Side-chain changes in a minibinder against a Candidatus Aminicenantes glycosidase

Target glycosidase, possibly a single domain of it: MINKKGVREKLHVVKLRITLKGKLVCLPEKVVLKPGDKIIWRWSGAQDYPFGLVIKSPYTPLTRHFYTTSLKPGVEKKIEANALKCAPAGHYHYLVAAYVDNRILVEDPEIIVRPPDKGGP

Starting binder, 67 residues: LSLREVERVFQRAFKRYERLVEEVERELREMPGGGSPEAKEAAWREIKRGYAEMLRELFDEEARRAQ

Folding the sequences together gives this model.
Amino acid sequence: MINKKGVREKLHVVKLRITLKGKLVCLPEKVVLKPGDKIIWRWSGAQDYPFGLVIKSPYTPLTRHFYTTSLKPGVEKKIEANALKCAPAGHYHYLVAAYVDNRILVEDPEIIVRPPDKGGP
Amino acid sequence: LSLREVERVFQRAFKRYERLVEEVERELREMPGGGSPEAKEAAWREIKRGYAEMLRELFDEEARRAQ
Repeated sequence: MINKKGVREKLHVVKLRITLKGKLVCLPEKVVLKPGDKIIWRWSGAQDYPFGLVIKSPYTPLTRHFYTTSLKPGVEKKIEANALKCAPAGHYHYLVAAYVDNRILVEDPEIIVRPPDKGGP
Repeated sequence: LSLREVERVFQRAFKRYERLVEEVERELREMPGGGSPEAKEAAWREIKRGYAEMLRELFDEEARRAQ
């Protein structure tokens, strides 16, 4: 018997935070997702800061290699992205850089794309 | 710096990042077997360091223009 179910796209949240020692951290550092899932990077503290991210070349599991936060005043500093429906399984390093009080803080978390589910038993 | 200036810096940094990655990956391809796991890890550290330096340089440059 073959059990076929539609894949529901899930939303993943990576929280950005500045530690007491002034270090940028991404939680989780390794986000595990499936092709077609959505991911949001947003600040967990009271203060948000502009930031960008770049995906290690040559391949990206997302629709773009580069993202940056909105220009609009009063808009939350977040980034939203979608994983490609055809994204190959694997580990994808990326860099997150935030502009905090005239300083640049950089961290190198990962996106892990799971293999697609196999058909049937 | 204004939000527009910050975004512009990130966009410029991405262009330079692409060139840095291409250069580092070319160096790896010229190694036997495409480089050892240790060489690949070192290349990633080099890319991270270079990108951070590019951002600092570009932000400093933009801050000077605002004077």

The site was a strand surface of the target that included Phe51, Val54, Phe66, Leu95 and Ile104, bordered by loops carrying Pro58, Leu71 and Asp108. The binder lay across it with two helices. All structures, and every gain, loss or tie described here, were estimated by computation rather than measured. Each step altered the best design so far, the incumbent, and was compared with it.

Step 1 put lysine in place of the binder's Phe10, threonine in place of Gln11 and phenylalanine in place of Leu55. Phe10 had rested on target Phe51, Gly52 and Ala97, Gln11 on Phe66, and Leu55 on Ile104. The combination was computed to be unfavorable and was dropped. No reliable bound arrangement emerged. Burying a charge in a nonpolar patch may have been costly, but the three effects could not be separated.

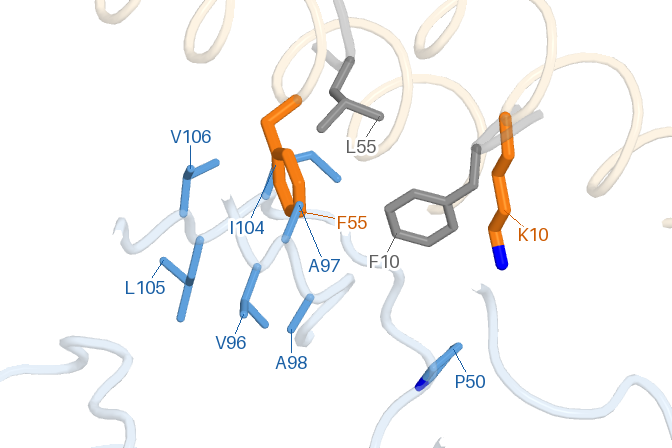
Lysine at 10 and phenylalanine at 55, overlaid on the earlier pose near target Ala97 and Ile104, with old side chains gray, new ones orange and target residues blue. In every panel, a dashed line is a polar contact in that particular model; the discussion ignores those that don't recur across predictions.

Step 2 placed alanine and asparagine in place of Leu3 and Glu7 in the first helix. Both old residues had contacted target Leu71, and Leu3 also Lys77. Computed binding went up, and the variant became the incumbent. Ala3 only grazed Leu71, while Asn7 kept that contact and hydrogen-bonded to the backbone of target Thr69. The new bond plausibly helped, although neither change was tested alone.

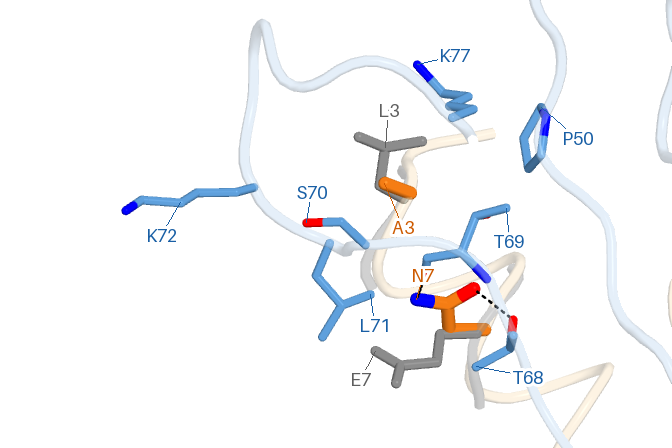
Asparagine at 7 and alanine at 3 near target Thr69, Leu71 and Lys77.

Step 3 tried arginine in place of Met31, a binder loop residue with no persistent target contact. The change was predicted to strengthen binding and was kept. Arg31 also stayed clear of the target, so the contacts did not explain the gain.

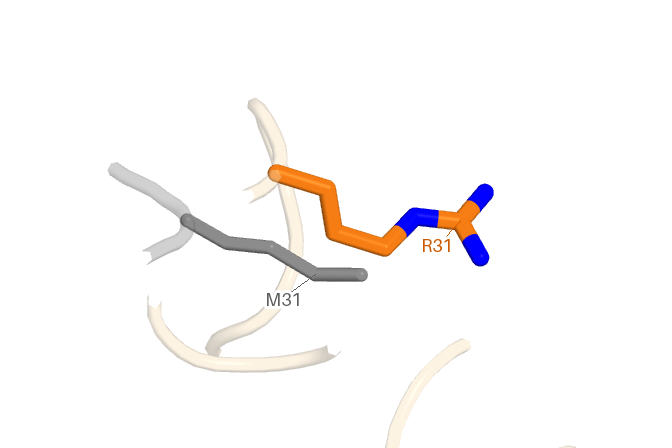
Arginine in place of Met31, with no target residue near enough to draw.

Step 4 introduced arginine in place of Ala63, which sat late in the second helix without a lasting hold on the target. The predicted effect was neutral, and the incumbent stood. Arg63 formed a hydrogen bond to the backbone of target Asn102, but such a peripheral bond probably gains little over one to water.

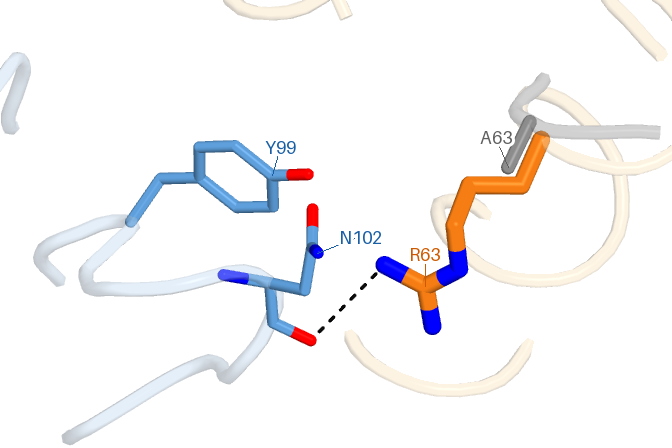
Arginine in place of Ala63 near target Tyr99 and Asn102.

Step 5 put phenylalanine in place of Trp44, a second-helix residue lying against target Lys56, His93, Tyr94, Leu95 and Asp108. Computed binding went down sharply, and tryptophan was retained. The variant could not be placed on the target with confidence. Phenylalanine is smaller and lacks the ring NH that could bond to Asp108, so aromatic character alone was apparently insufficient.

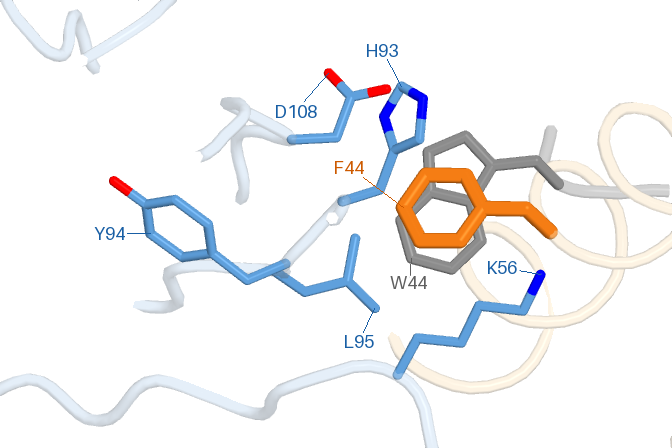
Phenylalanine in place of Trp44 near target Lys56, His93, Leu95 and Asp108.

Step 6 combined tyrosine in place of Phe14, isoleucine in place of Ala52 and arginine in place of Ala63. Phe14 had contacted target Val54, His65 and Phe66, Ala52 had just reached Val106, and Ala63 had no regular partner. The set was predicted to be beneficial, and all three changes were carried forward. Tyr14 kept the same neighbors, Ile52 settled against Val106, and Arg63 brushed Asn102. As Arg63 alone had been neutral, the gain more likely came from fuller nonpolar packing at 52, the added hydroxyl at 14, or both.

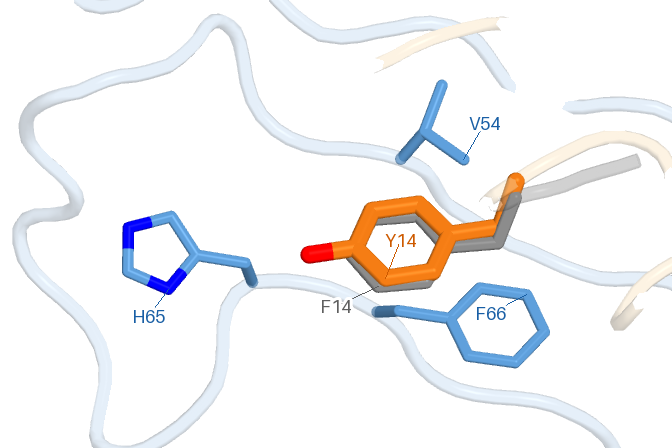
Tyrosine in place of Phe14 near target Val54, His65 and Phe66.

Step 7 tested histidine in place of Tyr17, which lay on target Val54 and Ile55 and hydrogen-bonded to the backbone of Ile55 and Lys56. This was predicted to weaken binding and was not adopted. His17 retained only the Val54 contact, probably because it was too short to reach the backbone as the tyrosine hydroxyl had.

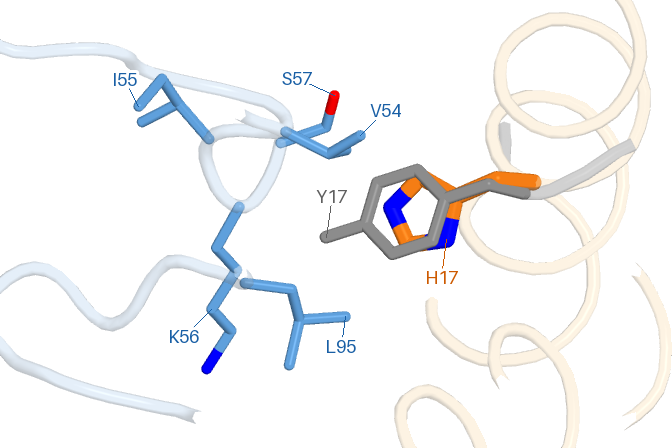
Histidine in place of Tyr17 near target Val54, Ile55 and Lys56.

Step 8 brought methionine in place of Phe10, histidine in place of Tyr14 and lysine in place of Glu25, all in the first helix. Phe10 had covered target Phe51, Gly52, Phe66, Thr68, Ala97 and Ala98. Tyr14 had met Val54, His65 and Phe66, and Glu25 had skimmed Lys56. The result was computed to be strongly unfavorable and was discarded. No dependable complex was modelled. Altering two neighboring rings may have loosened the packing, and Lys25 may have been repelled by target Lys56, but no single cause was isolated.

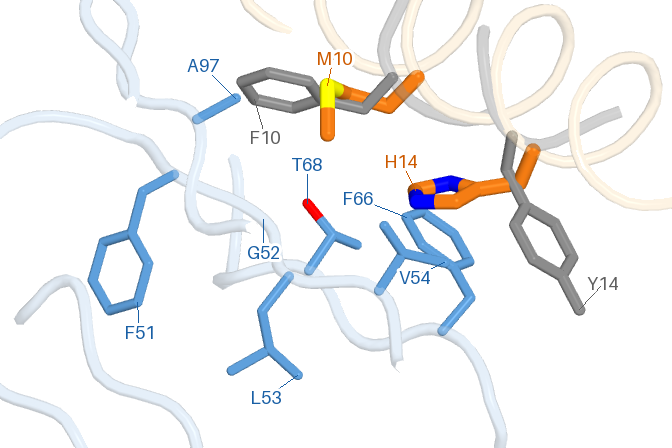
Methionine at 10 and histidine at 14 near target Phe51, Val54 and Phe66.

Step 9 put histidine in place of Tyr51, whose ring extended from the second helix to target Val54 and Leu95. The prediction was a large loss of binding, so tyrosine stayed. The variant's position on the target was uncertain. A smaller, more polar ring was presumably a poor cover for two aliphatic side chains.

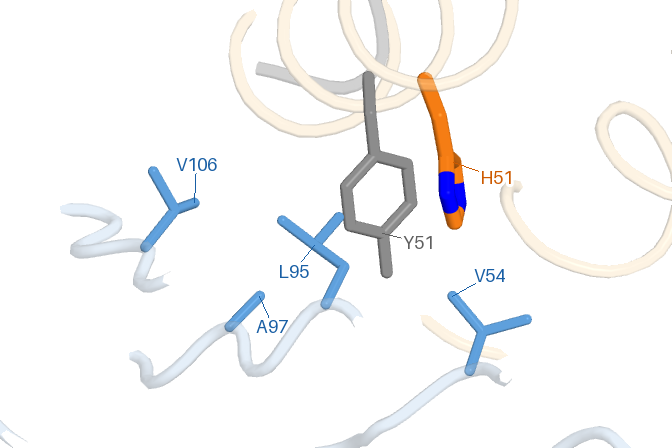
Histidine in place of Tyr51 near target Val54 and Leu95.

Step 10 paired leucine in place of Phe10 with glutamate in place of Arg19. Phe10 still occupied the patch around target Phe51 and Ala97, while Arg19 made no sustained contact. Computed binding was essentially unchanged, and neither change was kept. Leu10 touched Phe51, Phe66 and Thr68 but not Gly52, Ala97 or Ala98, and Glu19 remained away from the target. The binder's Arg4 and Asn7 gained contacts with Leu71 and Thr68, respectively, perhaps offsetting the smaller side chain.

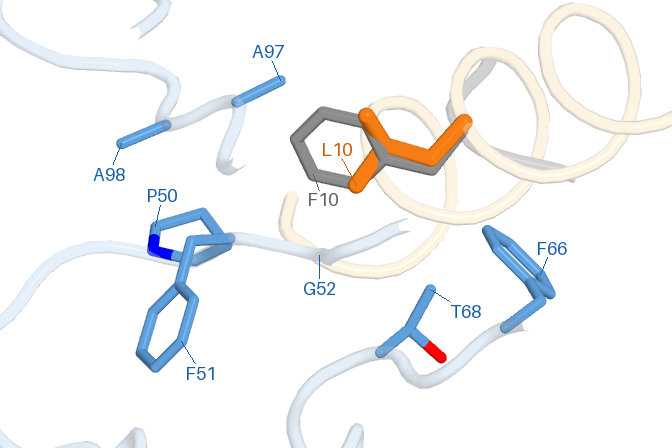
Leucine in place of Phe10 near target Phe51, Phe66, Thr68 and Ala97.

Step 11 tried leucine in place of Lys48, which leaned on target Leu95 and formed a salt bridge with Asp108. The change was predicted to be highly deleterious and was rejected. The model gave no trustworthy binding geometry. Leucine could offer a nonpolar surface to Leu95 but no charge to Asp108, suggesting that the salt bridge mattered.

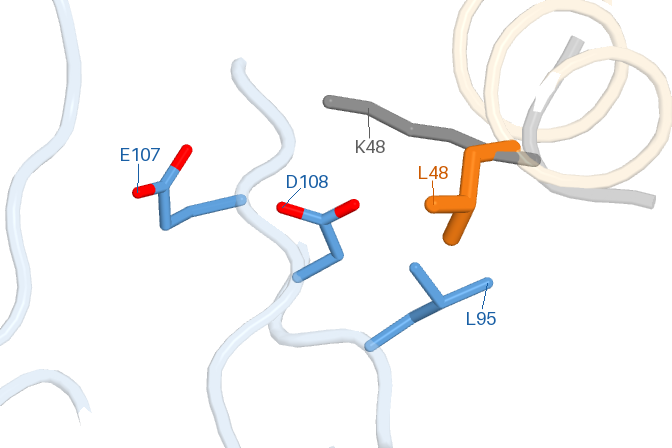
Leucine in place of Lys48, overlaid on the earlier pose near target Leu95 and Asp108.

Step 12 put aspartate in place of Glu25, which had only a marginal contact with target Lys56. The change was predicted to be neutral, leaving the incumbent as it was. Asp25 lightly touched Lys56, Ser57 and Pro58, so the shorter acid seemed to exchange one loose fit for another.

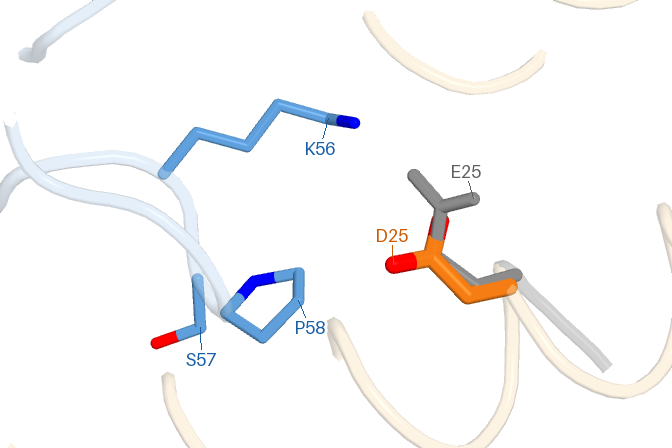
Aspartate in place of Glu25 near target Lys56, Ser57 and Pro58.

Step 13 introduced tyrosine in place of Phe59, a second-helix residue set against target Tyr99, Asn102 and Ile104. Computed binding fell steeply, and phenylalanine remained. No well-defined complex was obtained. The only addition was a hydroxyl, which may have lacked either room or a hydrogen-bonding partner.

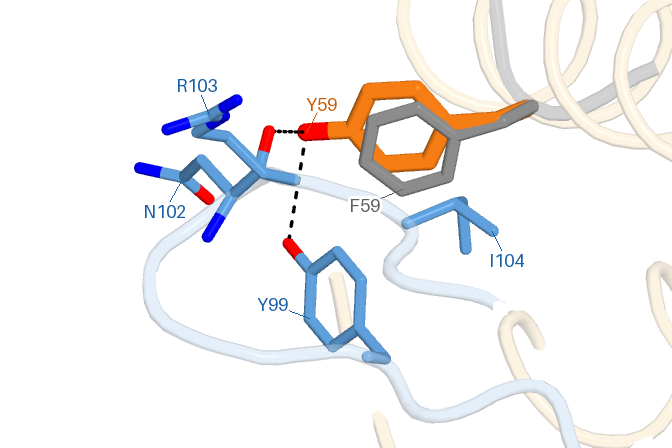
Tyrosine in place of Phe59 near target Tyr99, Asn102 and Ile104.

Step 14 tested tyrosine in place of Glu18, a first-helix residue at the fringe of target Ser57. It was computed to be unfavorable and was set aside. Tyr18 made the same faint contact, so the ring added no evident packing, and the contacts left the loss unexplained.

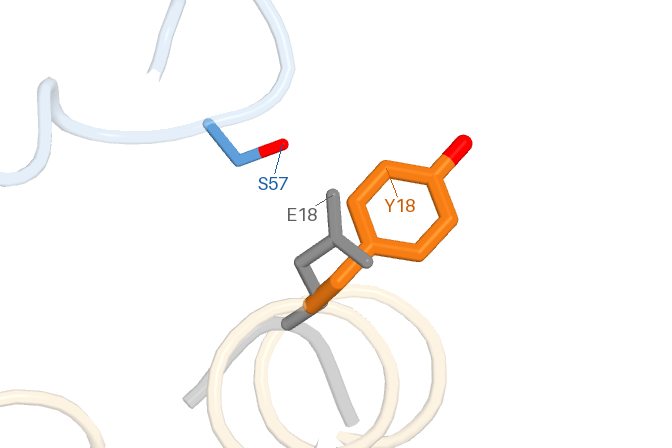
Tyrosine in place of Glu18 beside target Ser57.

Step 15 placed arginine in place of both Phe10 and Tyr51. The former had covered the patch around target Phe51 and Ala97, the latter Val54 and Leu95. The pair was predicted to weaken binding greatly and was dropped. The variant found no convincing position on the target. Both changes put charge on largely nonpolar surface, and either could have been responsible.

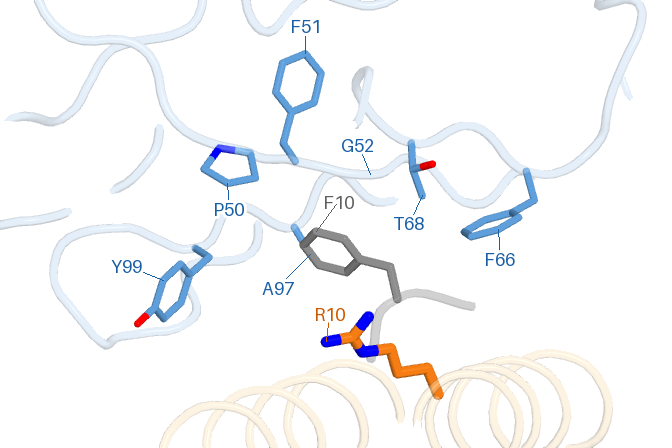
Arginine in place of Phe10, overlaid on the earlier pose near target Phe51, Phe66 and Ala97.

Step 16 put isoleucine in place of Glu25, still in glancing contact with target Lys56. Computed binding rose, making this the incumbent. Ile25 and the binder's Val21 both packed against target Pro58, and Trp44 exchanged its Lys56 contact for Ser57, while Tyr17 lost its bond to the Ile55 backbone. A nonpolar side chain probably suited the proline ring better than either acid had.

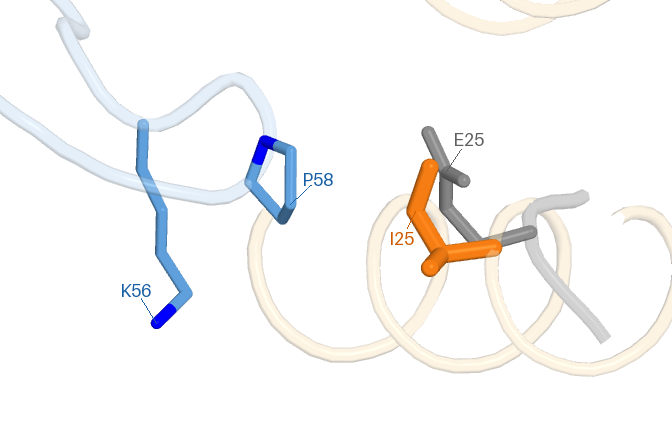
Isoleucine in place of Glu25 near target Lys56 and Pro58.

Step 17 combined leucine in place of Phe10, glutamate in place of Gln11, isoleucine in place of Met54 and alanine in place of Asp60. Phe10 had filled its usual patch, now also reaching target Ile104, and Gln11 had touched Phe66. The other two had no stable target contact. Together the changes were computed to be favorable and were kept. Leu10 contacted Phe51, Phe66 and Thr68, Glu11 stayed on Phe66, and Asn7 gained Thr68, while Ile54 and Ala60 remained off the interface. Leucine at 10 had earlier been part of a neutral pair, and the contacts did not reveal the source of this gain.

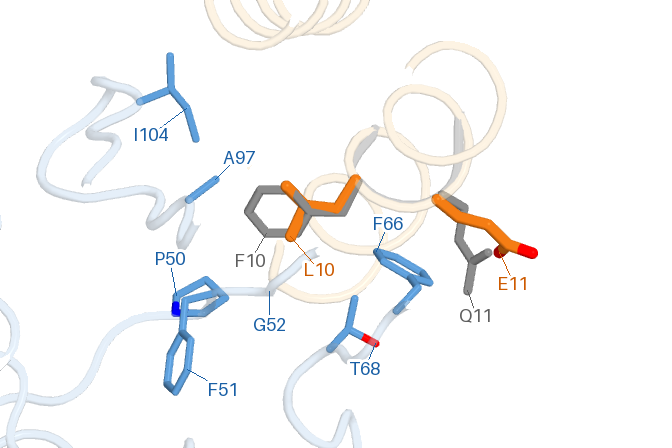
Leucine at 10 and glutamate at 11 near target Phe51, Phe66 and Thr68.

The design from step 17 was the best overall, with a confidently modelled interface and predicted binding far above that of the start. It carried Ala3, Asn7, Leu10, Glu11, Tyr14, Ile25, Arg31, Ile52, Ile54, Ala60 and Arg63.

Final binder: LSAREVNRVLERAYKRYERLVEEVIRELRERPGGGSPEAKEAAWREIKRGYIEILRELFAEERRRAQ

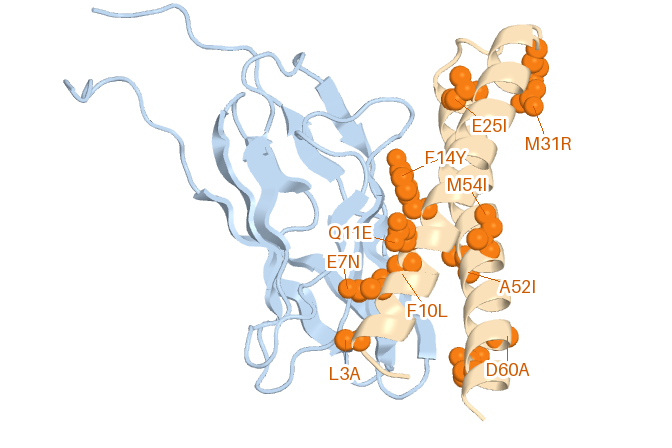
The final complex, with the target pale blue, the binder pale orange and side chains that differ from the start as orange spheres.

The predictions favored nonpolar coverage of the target's strands, supported by a few well-placed polar groups. In the binder's second helix, the clearest preferences were tryptophan at 44 and lysine at 48, both engaging target Leu95 and Asp108, tyrosine at 51 over Val54 and Leu95, and phenylalanine at 59 against Tyr99 and Ile104. In the first helix, they favored tyrosine at 17 reaching the backbone of Lys56 and isoleucine at 25 on Pro58. Position 10 accommodated phenylalanine or leucine. Asparagine at 7 bonding to the Thr69 backbone, tyrosine at 14 bonding to His65 in the final model, and isoleucine at 52 on Val106 were supported only within combinations, and arginine at 31 was favored for no evident reason.

The predictions argued against smaller rings at 17, 44 and 51, loss of the charge at 48, a hydroxyl at 59 and tyrosine at 18. On the weaker evidence of combined changes, they also disfavored positive charge on the nonpolar surface beneath positions 10 and 51.